# A nanobody against a bacterial DUF3168 domain-containing protein

The starting design was a nanobody whose three binding loops, CDR1 to CDR3, lay across a largely helical face of a bacterial DUF3168 domain-containing protein. All structures and binding outcomes here were computed, and none was measured. Numbering runs sequentially along each chain, without an antibody scheme.

Target sequence: MIELTLCTWLRELPGVISVVPNVFAISLPETELFPALRVSRISNTLGQTFDGLTGEETATIQIDYWAKQVDEIKAIKKVLITFFNELSSNQESILSVHNLREQPSYEPKSKAFKQTLELTISYKL

Starting nanobody: QVQLVESGGGLVQAGGSLRLSCAASGSISSILVEGWYRQAPGKERELVAAIYSAGLTLYADSVKGRFTISRDNAKNTVYLQMNSLKPEDTAVYYCNFLLLSSGSPSDLLKKYWGKGTPVTVSS

The predicted pose of the binder on its target:
Amino acid sequence: MIELTLCTWLRELPGVISVVPNVFAISLPETELFPALRVSRISNTLGQTFDGLTGEETATIQIDYWAKQVDEIKAIKKVLITFFNELSSNQESILSVHNLREQPSYEPKSKAFKQTLELTISYKL
Amino acid sequence: QVQLVESGGGLVQAGGSLRLSCAASGSISSILVEGWYRQAPGKERELVAAIYSAGLTLYADSVKGRFTISRDNAKNTVYLQMNSLKPEDTAVYYCNFLLLSSGSPSDLLKKYWGKGTPVTVSS
Repeated sequence: MIELTLCTWLRELPGVISVVPNVFAISLPETELFPALRVSRISNTLGQTFDGLTGEETATIQIDYWAKQVDEIKAIKKVLITFFNELSSNQESILSVHNLREQPSYEPKSKAFKQTLELTISYKL
Repeated sequence: QVQLVESGGGLVQAGGSLRLSCAASGSISSILVEGWYRQAPGKERELVAAIYSAGLTLYADSVKGRFTISRDNAKNTVYLQMNSLKPEDTAVYYCNFLLLSSGSPSDLLKKYWGKGTPVTVSS
């Protein structure tokens, strides 16, 4: 599953590890341990031709991240954008990464800033 | 296979300077990020500085303004210029390369560590 693989990669990035100790796939955190990051797969499309499946998949990914300080949000964003731009440029198994969109918000219950990054990844399996 | 060799560590008086080097050899593909970590006795290894291939640099708060990370792409070498050294900077310094490999998705990110170079800052 691409979202679990992404979580594994994000945990290895300098700037994510030191700012975001809590990286989750799919599920919401049980406690308010901030900073935190969640990777979700919103949807996916299997590549198809008249002759059947191509072995390619396109997934829409949502990355939510929370922090108590705006500077922490900005730091996480810089690393994520840098990583996904490098991923699209330097990989044979990753065909494209595009449609990066962000949506800022504030969660009053947790008193934390939240950012949502959406992107589309096309890849071979 | 990638091998990392650090050099430039040693004993220095507080306020002094050192320049660490980490040379990479072997089959070096797409480098995503190069970094320096340090580990003092009895403490966890911590990030000191990192430089992404796209140019983004990161520094630990304790070293901002004193340390500078840079690289020489022609030599596959990353540097850490350490100025205004403090006794608190005493540690073993490790370089780390994170590569984007062209293999399977499970092996996409390959992490390599050097053996470490000790730095002692006397008061």

The binder's V33, L47, A50, Y52 and L58 gathered around P14 in a target loop. Its L32, S53 and L100 met the target's helical E86, while CDR3 also reached the target's W9, E12 and Q91. Each new design was made from the best so far, called the reference, and compared with it.

## CDR3 and the helix bearing W9 and E12

The first design changed K to S at position 111 in CDR3. Its predicted binding trailed that of the reference by a wide margin. The lysine had lain against the target's E12 and formed a salt bridge with it, whereas the variant had no reliable pose. Serine is short and uncharged, so losing that pairing was the likely cause.

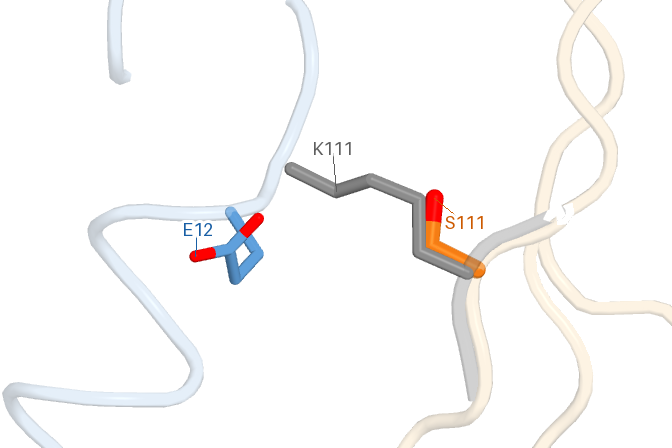
K to S at position 111 beside target E12, laid onto the reference pose, with the old side chain gray, the new one orange and target residues blue. Each close-up shows one of several predicted models, with close polar atoms joined by dashes; the description keeps to bonds found in a majority of the models.

The next design changed P to I at position 105, also in CDR3. Predicted affinity rose. Proline had only grazed the target's T5 and W9, but isoleucine settled against I2, W9, I94 and Y123, a hydrophobic patch that presumably suited its branched hydrocarbon. The backbone of binder G103 also gained a hydrogen bond to target S93, while binder S30 eased away from target N90. This design became the reference.

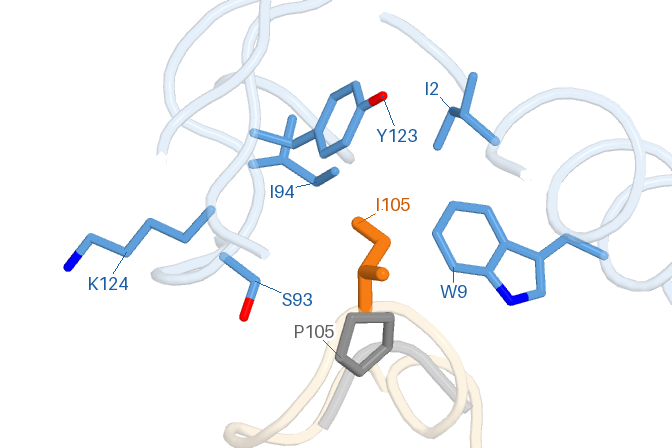
P to I at position 105, with target I2, W9, S93, I94, Y123 and K124.

Another design combined Y to V at position 52, S to G at position 104 and L to Y at position 109. Modeled recognition of the target was much poorer than in the reference. Y52 had hydrogen-bonded to the target's P14 backbone and rested on V79 and T82, S104 had skimmed target S93, and L109 had lain on target W9 and E12. No dependable pose emerged. Valine cannot make tyrosine's hydrogen bond, but the blame could not be assigned to one edit.

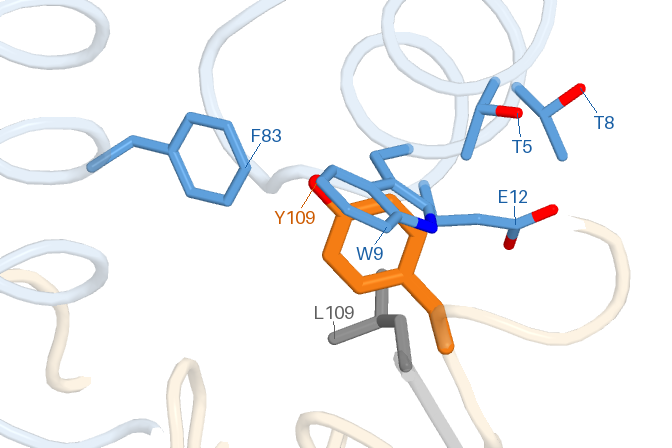
L to Y at position 109, laid onto the reference pose, with target T5, T8, W9, E12 and F83.

Swapping S to A at position 30, A to Y at position 54 and L to Y at position 109 was predicted to leave a far weaker binder, again without a credible pose. S30 had only brushed target N90, and A54 target T82 and E86. Tyrosine at 109, shared with the previous design, may have crowded the target's W9, although the added bulk at 54 could also have interfered.

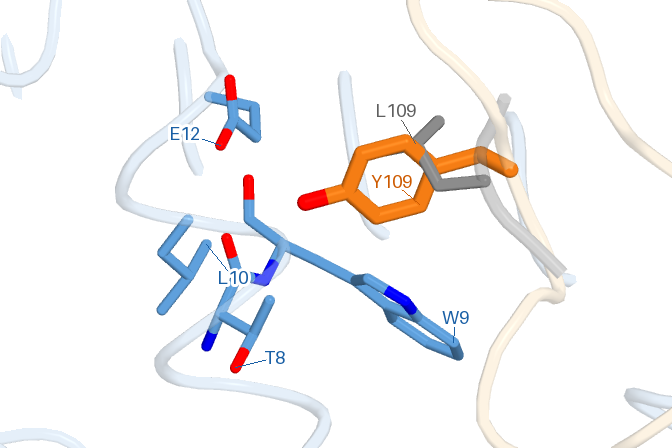
L to Y at position 109, laid onto the reference pose, with target T8, W9, L10 and E12.

## The F83 to Q91 surface and the P14 loop

The next design changed L to F at position 100, S to T at position 101 and D to S at position 107, all in CDR3. The modeled complex suggested tighter binding. Leucine had rested on target L87, whereas phenylalanine spread across F83, E86, L87 and Q91. Position 101 still just skimmed target Q91, position 107 still had no steady partner, and binder G103 lost its hydrogen bond. The broad aromatic ring was the most plausible source of the gain, though it was not tested alone. All three edits passed into the new reference.

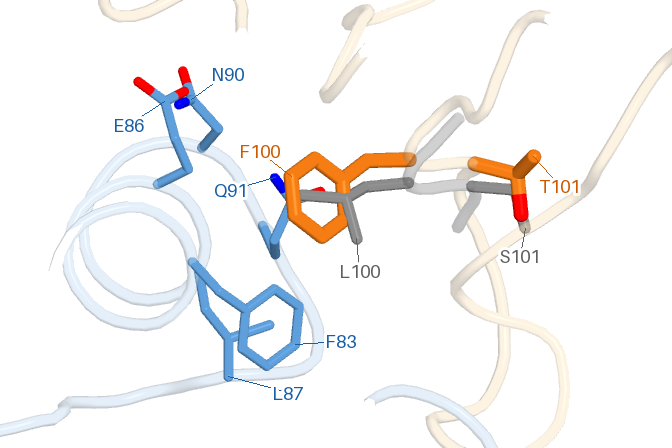
L to F at position 100 and S to T at position 101, with target F83, E86, L87, N90 and Q91.

With L to D at position 58, L to I at position 99 and T to G at position 101, predicted binding fell behind that of the reference. In CDR2, L58 had covered target P14 and V79, while aspartate instead hydrogen-bonded to the G15 backbone and to S18. Position 99 had no steady contact either way, and G101 grazed target N90. Binder S102 and G103 gained contacts, but F100 left target F83 and L108 left target Q91. The new polar bonds apparently did not repay the lost packing, and the reference stood.

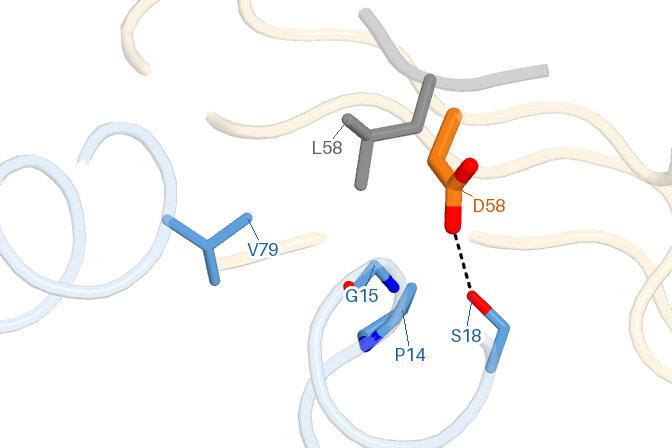
L to D at position 58, with target P14, G15, S18 and V79.

F to H at position 100 sent predicted affinity sharply down. Histidine lay against target N90 in place of the surface phenylalanine had covered, the pose shifted, and binder L32 lost touch with target E86. Since leucine and phenylalanine had both served here, the site seemed to need a nonpolar side chain more than a ring as such.

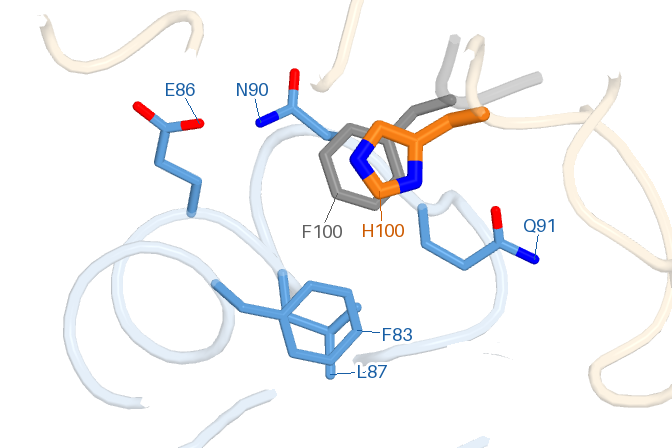
F to H at position 100, with target F83, E86, L87, N90 and Q91.

In the design with L to G at position 58, computed recognition was poorer than in the reference. Glycine kept none of leucine's packing on target P14 and V79, although binder S30 regained target N90. Together with the aspartate design, this suggested that nonpolar cover there was worth keeping.

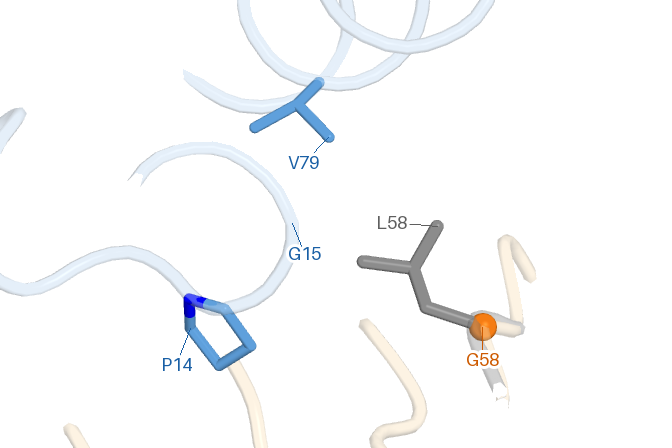
L to G at position 58, with target P14, G15 and V79.

## Leucines and isoleucines of CDR1 and CDR3

Exchanging L to S at position 108 was predicted to leave about as good a binder. Leucine had touched target W9, Q91 and I94, while serine hydrogen-bonded to Q91. Binder F100 picked up target W9, and A54 and L56 gained packing, but L32, S53 and F100 lost their contacts with target E86. These changes may have balanced out, and the reference kept its leucine.

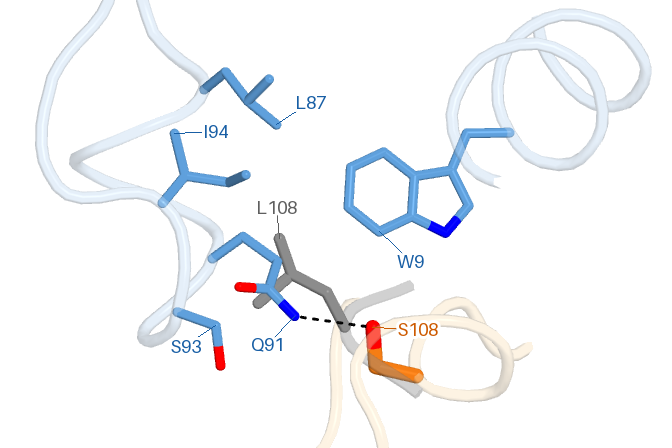
L to S at position 108, with target W9, L87, Q91, S93 and I94.

For L to I at position 32 in CDR1, the model suggested little change in binding. Isoleucine only skimmed target F83 and E86, where leucine had sat firmly, and binder L98 lost target E12. New backbone hydrogen bonds from binder S53 and A54 to target E86 perhaps compensated. The edit was not carried forward.

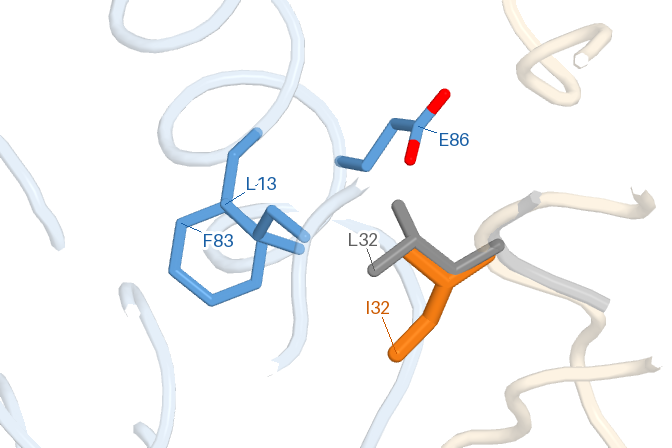
L to I at position 32, with target L13, F83 and E86.

With I to L at position 105, predicted binding resembled that of the reference. Leucine met the same target I2, W9, I94 and Y123, so the patch seemed to accept either branching pattern. Isoleucine stayed.

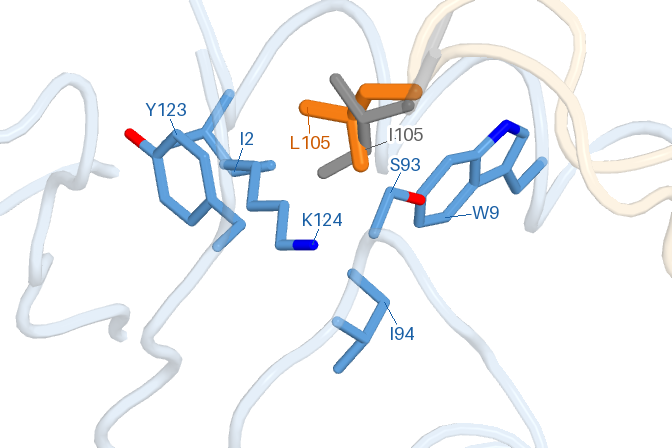
I to L at position 105, with target I2, W9, S93, I94, Y123 and K124.

## CDR2 and the W9 face

A further design combined S to K at position 30, Y to S at position 52 and K to I at position 111. Computed affinity dropped steeply, and no pose could be trusted. S30 had been marginal, but the other edits removed both the tyrosine at target P14 and the salt bridge to target E12. Given the earlier serine at 111, losing the lysine might have been enough.

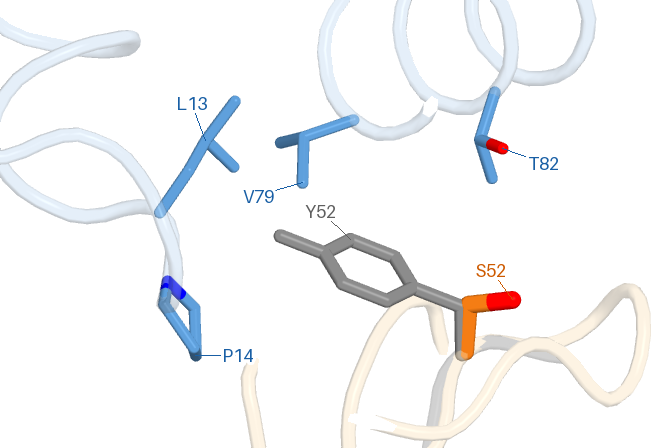
Y to S at position 52, laid onto the reference pose, with target L13, P14, V79 and T82.

In the design with L to P at position 32, I to L at position 105 and L to F at position 109, predicted recognition was far poorer. Proline only grazed target E86, L105 moved from its patch to target S93 and L125, and F109 traded target W9 for L13 and a backbone hydrogen bond to E12. Binder L58 and L108 also lost packing. Because leucine at 105 had been neutral alone, suspicion fell on the rigid proline, the larger ring at 109, or both.

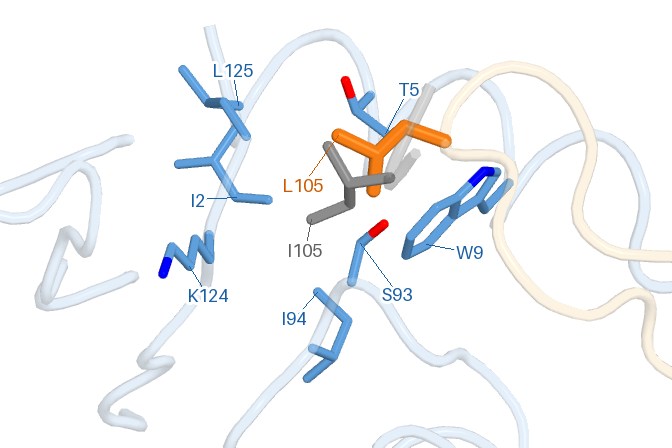
I to L at position 105, with target I2, T5, W9, S93, I94, K124 and L125.

Substituting Y to N at position 52 was predicted to leave a much weaker binder, with no reliable pose. This edit isolated the tyrosine's role. Asparagine can form hydrogen bonds, but it probably lacked the reach and flat surface to bond to the target's P14 backbone while resting on T82.

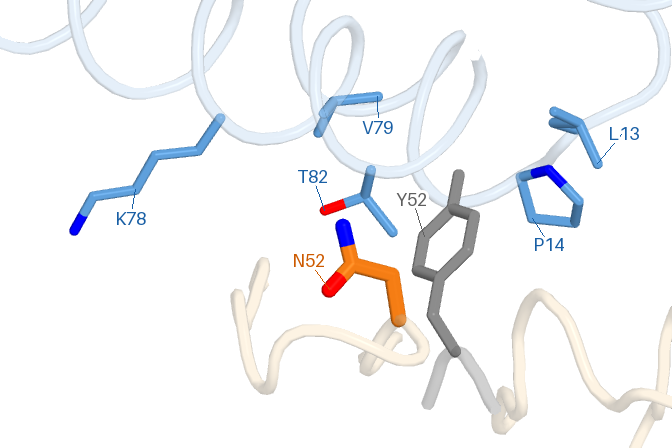
Y to N at position 52, with target L13, P14, K78, V79 and T82.

For Y to R at position 52, L to V at position 56 and L to V at position 108, modeling suggested much looser binding and gave no convincing pose. The valines shortened side chains that had touched target K78 and V79, and target W9, Q91 and I94, respectively. Long, charged arginine may have been a poor substitute for tyrosine, though its share could not be separated.

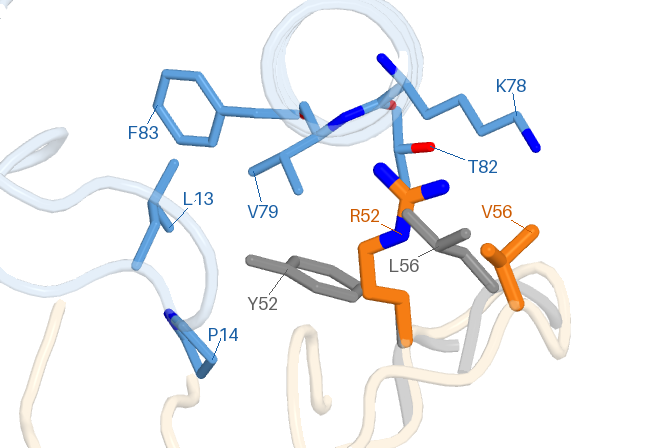
Y to R at position 52 and L to V at position 56, laid onto the reference pose, with target L13, P14, K78, V79, T82 and F83.

## The whole interface

The best design carried P to I at position 105, L to F at position 100, S to T at position 101 and D to S at position 107. It was predicted to bind far better than the start, with moderate confidence in its interface.

Final nanobody: QVQLVESGGGLVQAGGSLRLSCAASGSISSILVEGWYRQAPGKERELVAAIYSAGLTLYADSVKGRFTISRDNAKNTVYLQMNSLKPEDTAVYYCNFLLFTSGSISSLLKKYWGKGTPVTVSS

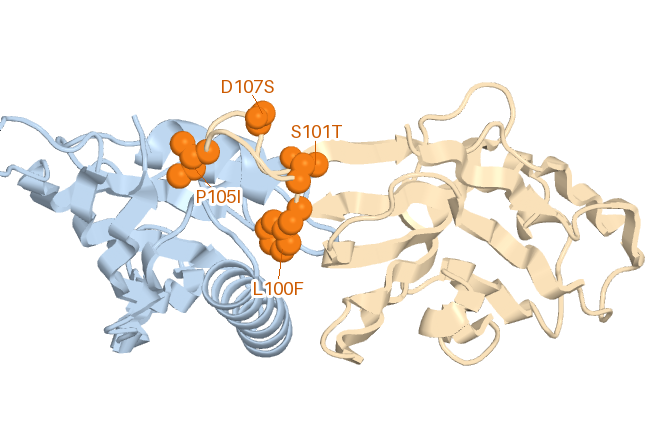
The final complex, with the target pale blue, the binder pale orange and side chains that differ from the start as orange spheres.

The predictions favored a binder with tyrosine at 52 to hydrogen-bond to the target's P14 backbone, and lysine at 111 to pair with its E12. Around these they favored nonpolar packing: isoleucine or leucine at 105 on the target's I2, W9, I94 and Y123, phenylalanine at 100 across its F83 to Q91 surface, and leucine at 58 over its P14 and V79. Isoleucine at 32 and serine at 108 were each tolerated.

They disfavored replacing Y52 or K111, putting histidine at 100 and stripping the leucine from 58. Aromatic rings at 109 and proline at 32 also looked best avoided, although these appeared only alongside other edits.